Scientist: The binder covers a largely hydrophobic stretch of strands on a Bacillaceae DUF3055 domain-containing protein, bordered by loops and a helix bearing positive charges.

The target sequence is: MDIHFLSDVTEQAEVRYISMHTETRRYDVAVLTSPRLEEKNEVVFIDLQGPRYTKINKNHIEDSEYLAHAFNVNEYESDEIYEILNQILNN

The starting binder is: MREAVVRWLESILASPDASESMKSGARRLLAQAAAAESPEQDAALTTAAIVFTAIIAVFAEDEDGEEDPEAAESIRRLLENFLRELREARRQ

How are the substitutions judged?

Colleague: Each step is compared with the current lead, the best design so far. All structures and effects come from computation, with nothing measured by experiment.

Scientist: What does R87->P do in the binder's fourth helix?

Colleague: It is predicted to be strongly deleterious. Arginine rests against target G50 and hydrogen-bonds to the backbone of target P51, whereas the variant has no reliable placement. Proline cannot donate that bond and may also distort the helix.

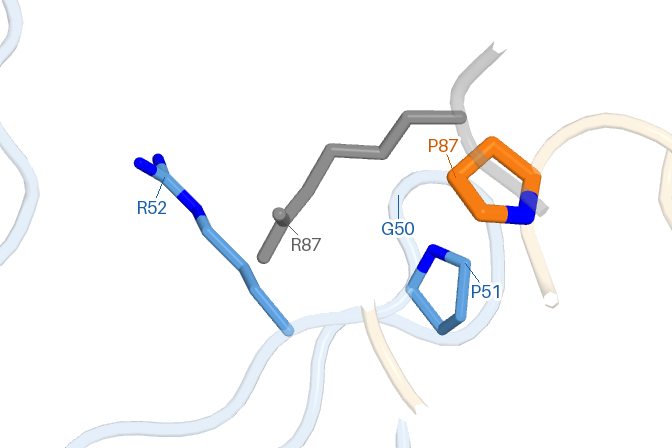
Binder R87->P, with the old side chain gray, the new one orange, and target G50, P51 and R52 blue. These views use one predicted model apiece and draw its polar contacts as dashes; only those that persist from model to model count as bonds in the text.

Scientist: And R28->S, in the second helix?

Colleague: That is predicted to be neutral. Neither residue keeps a contact with the target, and the starting design remains the current lead.

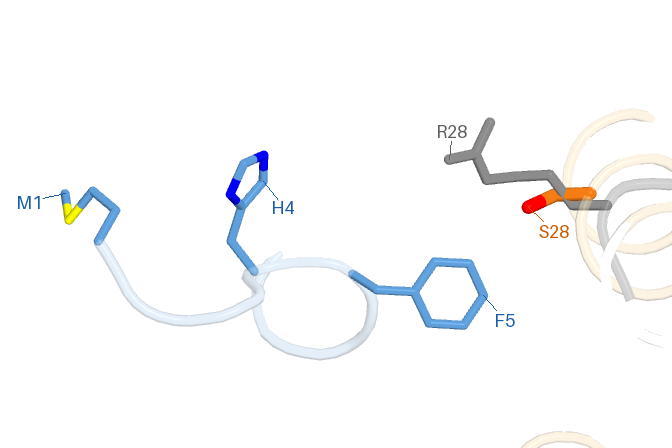
Binder R28->S with target M1, H4 and F5.

Scientist: What about L29->V next door?

Colleague: It is computed to be unfavorable. Neither side chain steadily touches the target, so contacts do not explain this. Valine may suit the binder's helix less well.

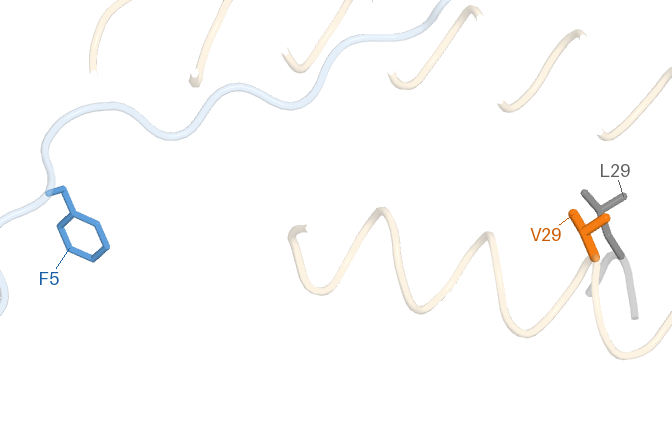
Binder L29->V with target F5.

Scientist: How does E61->D fare in the third helix?

Colleague: This step is predicted to be neutral. The shorter acid loses the salt bridge to target K55, which suggests that this pairing contributes little.

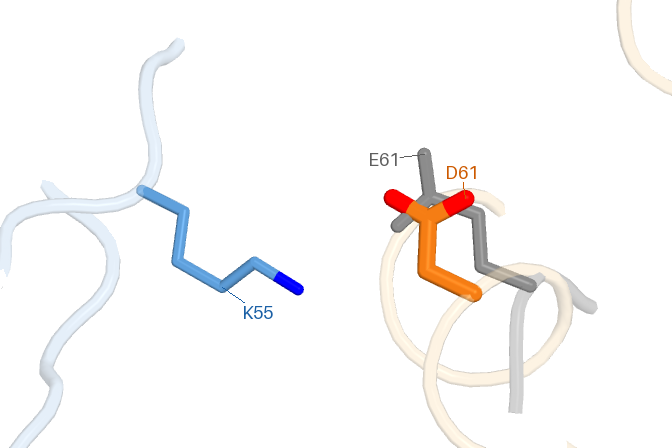
Binder E61->D with target K55.

Scientist: And V51->S, in the same helix?

Colleague: Serine is computed to be highly unfavorable. Valine sits against V15 and Y17 on the target's strands, and without it the binder cannot be placed with confidence. A small polar group probably covers that hydrophobic patch poorly.

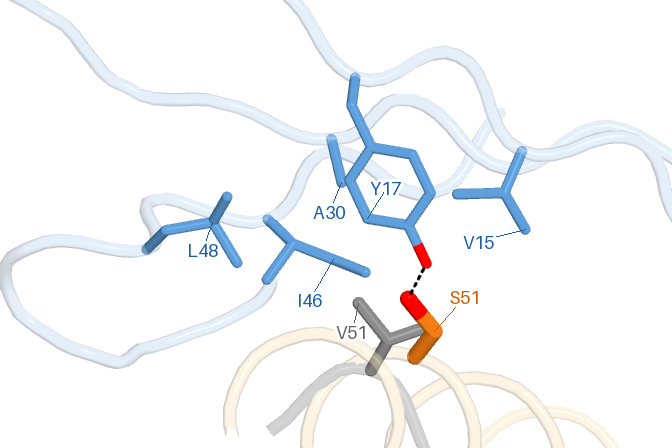
Binder V51->S with target V15, Y17, A30, I46 and L48.

Scientist: Back in the second helix, what about R28->A?

Colleague: Alanine is predicted to be neutral. Like arginine and serine here, it forms no lasting contact with the target.

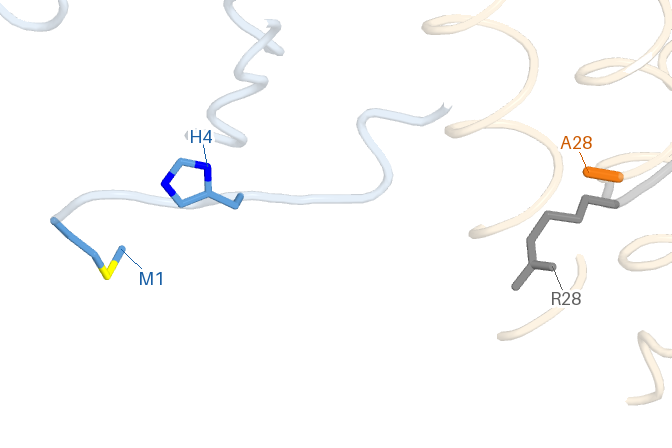
Binder R28->A with target M1 and H4.

Scientist: What happens with R87->L?

Colleague: It is predicted to be severely deleterious, leaving no dependable bound arrangement. Leucine suits helices, but its side chain cannot hydrogen-bond to the backbone of target P51. That missing bond could explain the proline result too.

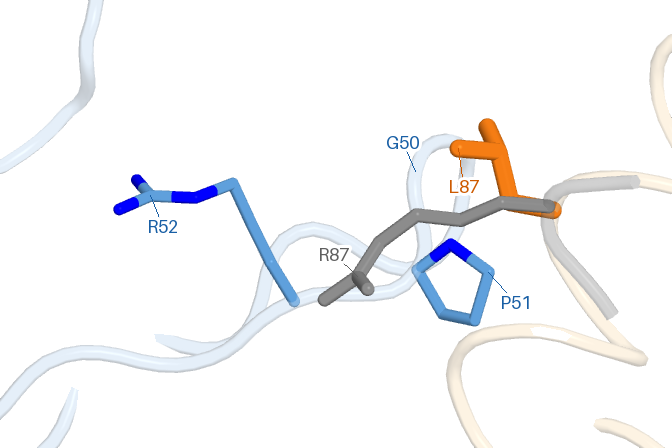
Binder R87->L laid onto the earlier design's pose, with target G50, P51 and R52.

Scientist: And F52->Y, in the third helix?

Colleague: The added hydroxyl is predicted to be neutral. Neither ring consistently engages the target. Binder E63 gains packing against target R36, without evident benefit.

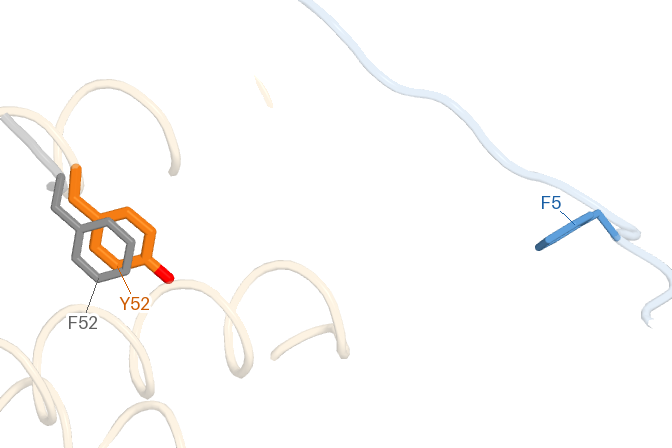
Binder F52->Y with target F5.

Scientist: What does A57->D do, further along that helix?

Colleague: It is predicted to be beneficial. Alanine only rests against target Y53, while aspartate keeps that contact and adds a hydrogen bond, plausibly to the tyrosine hydroxyl. Binder F59 also comes against target L37, which may help. This variant becomes the current lead, so D57 is carried forward.

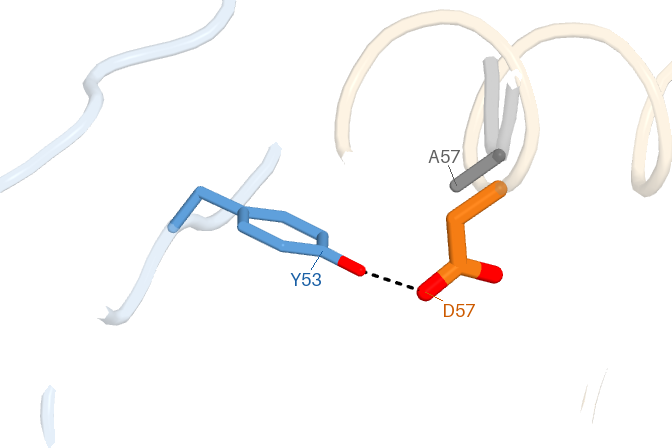
Binder A57->D with target Y53.

Scientist: How about A4->I, in the first helix?

Colleague: Its effect is computed to be negligible. Neither residue has a stable target contact. Binder F59 leaves target L37, so that contact seems dispensable.

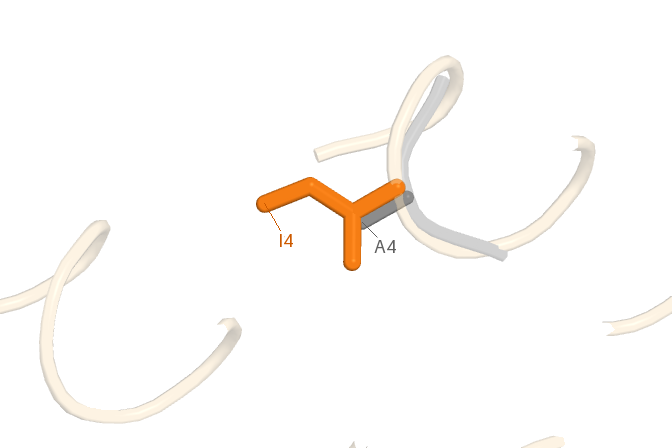
Binder A4->I, with no target residue near enough to draw.

Scientist: And V51->Y?

Colleague: Tyrosine is predicted to be strongly deleterious. It keeps target V15 and reaches target A30, I46 and L48, but both it and binder T47 lose target Y17. Binder F59 also moves from target L37 to R36. The ring touches more residues, yet is probably too bulky for the fit that valine allows.

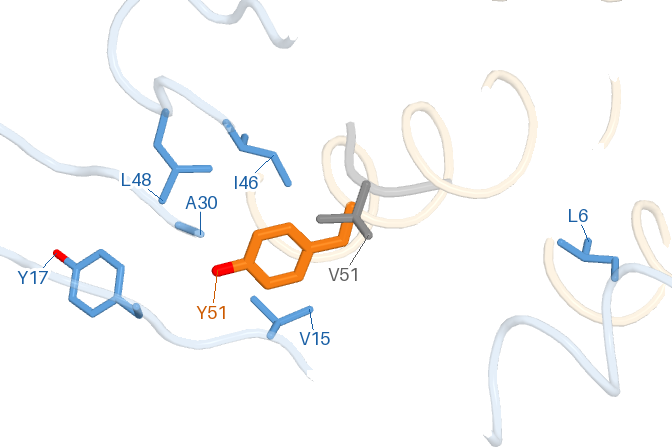
Binder V51->Y with target L6, V15, Y17, A30, I46 and L48.

Scientist: What about its neighbor, I50->D?

Colleague: That is computed to be very unfavorable. Isoleucine covers L48 and P51 in a target loop, and with aspartate no trustworthy complex emerges. Burying a charge against those nonpolar side chains is likely to be costly.

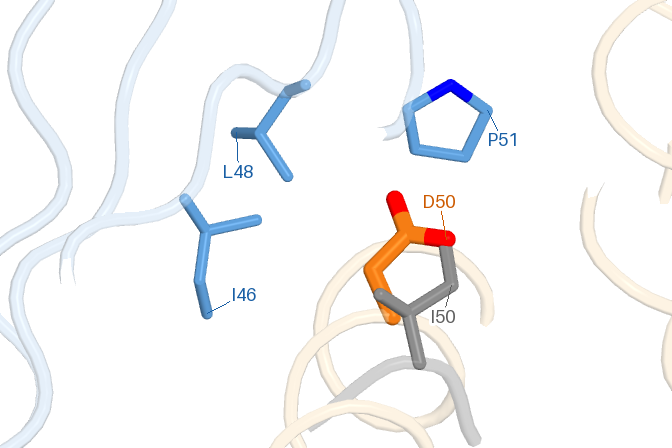
Binder I50->D with target I46, L48 and P51.

Scientist: What does L79->I do in the fourth helix?

Colleague: The swap is predicted to be neutral. Both isomers merely graze target Y53.

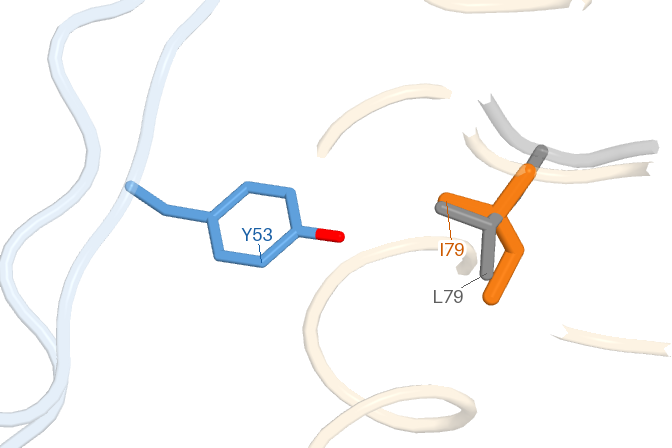
Binder L79->I with target Y53.

Scientist: And D57->F?

Colleague: This substitution is predicted to be highly deleterious. Phenylalanine still meets target Y53 but cannot keep the hydrogen bond. Binder I50 also loses target L48, and binder E63 loses its salt bridge to target R36, suggesting that the large ring disturbs the wider interface.

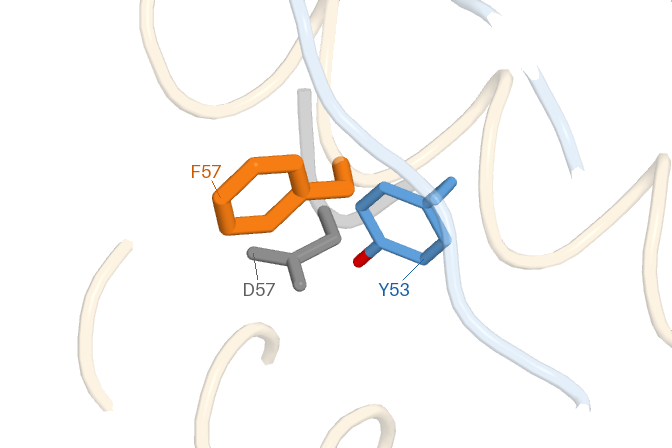
Binder D57->F with target Y53.

Scientist: How does A54->F fare, a turn away in the third helix?

Colleague: It is predicted to be neutral. The ring keeps alanine's contacts with target I46 and Y53 and adds target P51 and R52. The binder shifts: its V58 gains target Y53, its L83 loses target P51 and Y53, and its R90 stops leaning on target Q49. The gains and losses may cancel, and alanine stays.

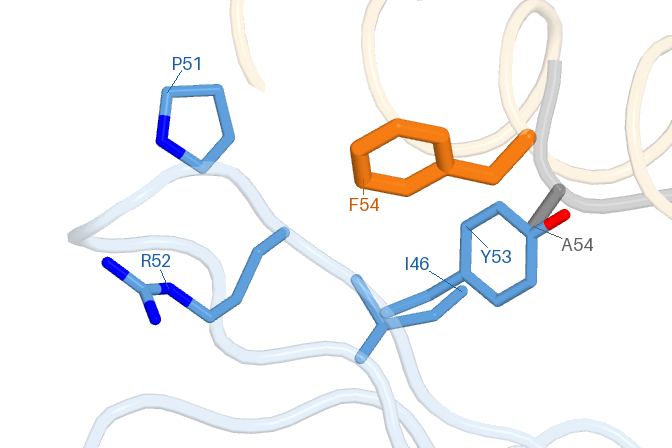
Binder A54->F with target I46, P51, R52 and Y53.

Scientist: And W8->F, in the first helix?

Colleague: The smaller ring is computed to be neutral. Neither residue maintains contact with the target. Elsewhere, binder E61 regains a salt bridge to target K55, while binder F59 parts from target L37.

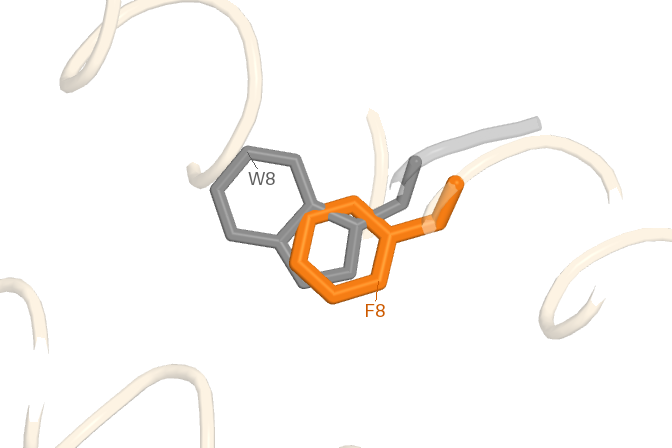
Binder W8->F, with no target residue close enough to show.

Scientist: What comes of R87->Q?

Colleague: Glutamine is predicted to be neutral. It preserves the hydrogen bond to the backbone of target P51, although the binder shifts and its L83 loses that proline. Set beside the proline and leucine variants, this suggests that donating the bond matters more than carrying a charge. The current lead keeps arginine.

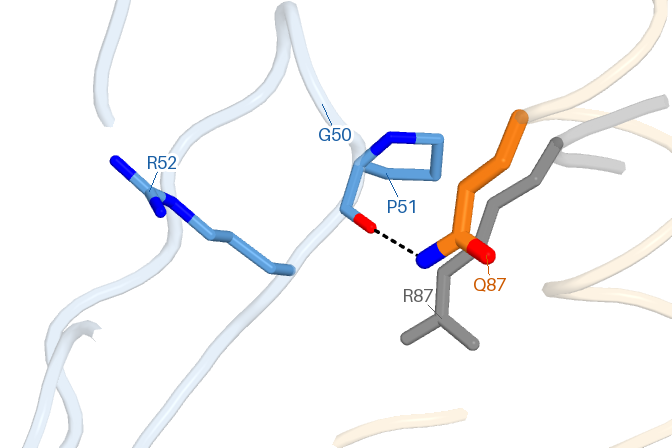
Binder R87->Q with target G50, P51 and R52.

Scientist: And I50->W?

Colleague: Tryptophan is computed to be strongly unfavorable. Isoleucine's fit against target L48 and P51 gives way to an uncertain placement of the binder. Since aspartate also fares badly, the site seems to need moderate size as well as nonpolar character.

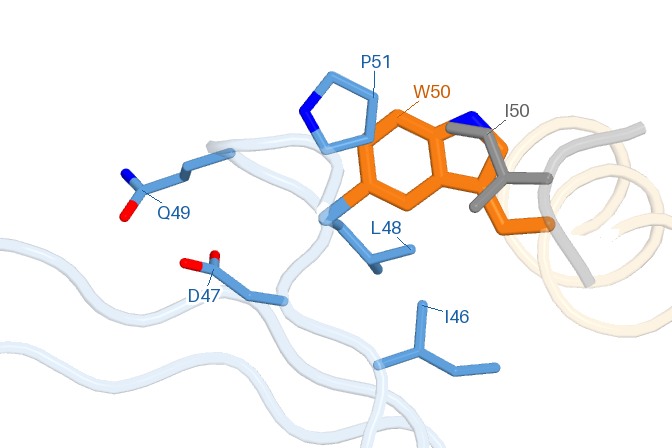
Binder I50->W with target I46, D47, L48, Q49 and P51.

Scientist: What about R90->M, in the fourth helix?

Colleague: It is computed to be favorable. Arginine hydrogen-bonds to the backbone of target L48 and Q49 and leans on Q49, whereas methionine lies against target P51. Binder F59 moves from target L37 to R36, and binder R87 now touches target R52, despite their like charges. Nonpolar contact with the proline ring may be worth more than hydrogen bonds that compete with water. M90 joins the current lead.

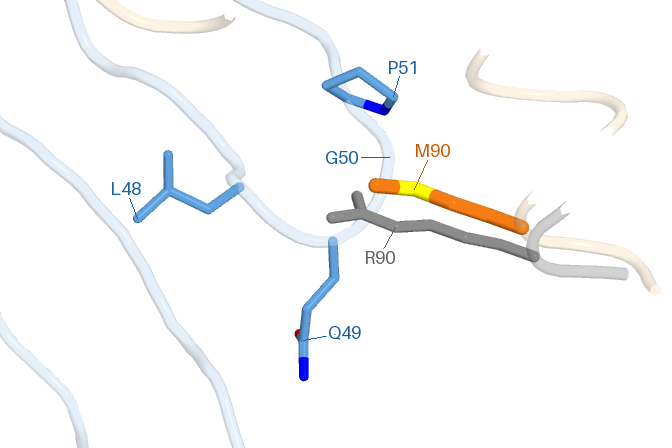
Binder R90->M with target L48, Q49, G50 and P51.

Scientist: Which design comes out best overall?

Colleague: The one carrying A57->D and R90->M. It is computed to be far more favorable than the start, with a confidently predicted interface.

Its sequence is: MREAVVRWLESILASPDASESMKSGARRLLAQAAAAESPEQDAALTTAAIVFTAIIDVFAEDEDGEEDPEAAESIRRLLENFLRELREAMRQ

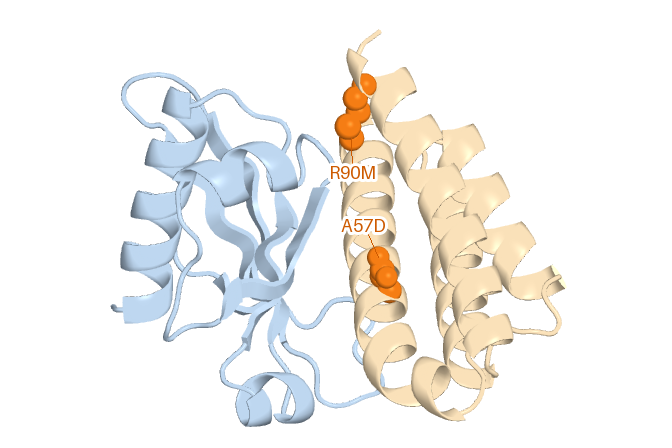
The whole final complex, with the target pale blue, the binder pale orange, and side chains that differ from the start as orange spheres.

Scientist: So what does this target want from a binder?

Colleague: The predictions favor moderately sized hydrophobic side chains along the binder's third helix, with I50 against target L48 and P51, and V51 against target V15 and Y17. Binder T47, A54, I55 and V58 extend that surface, and position 54 also tolerates phenylalanine. At binder position 57 they favor aspartate, which hydrogen-bonds to target Y53. Nearby, binder D62 pairs with target K40 and K55, and binder E63 with target R36, though no substitution tests those two acids.

On the fourth helix, the predictions favor engaging target P51, with a hydrogen-bond donor such as arginine or glutamine at binder position 87 and methionine at 90. They argue against aspartate or tryptophan at binder position 50, serine or tyrosine at 51, phenylalanine at 57, and proline or leucine at 87. Valine at 29 is also disfavored, even without a steady contact to the target.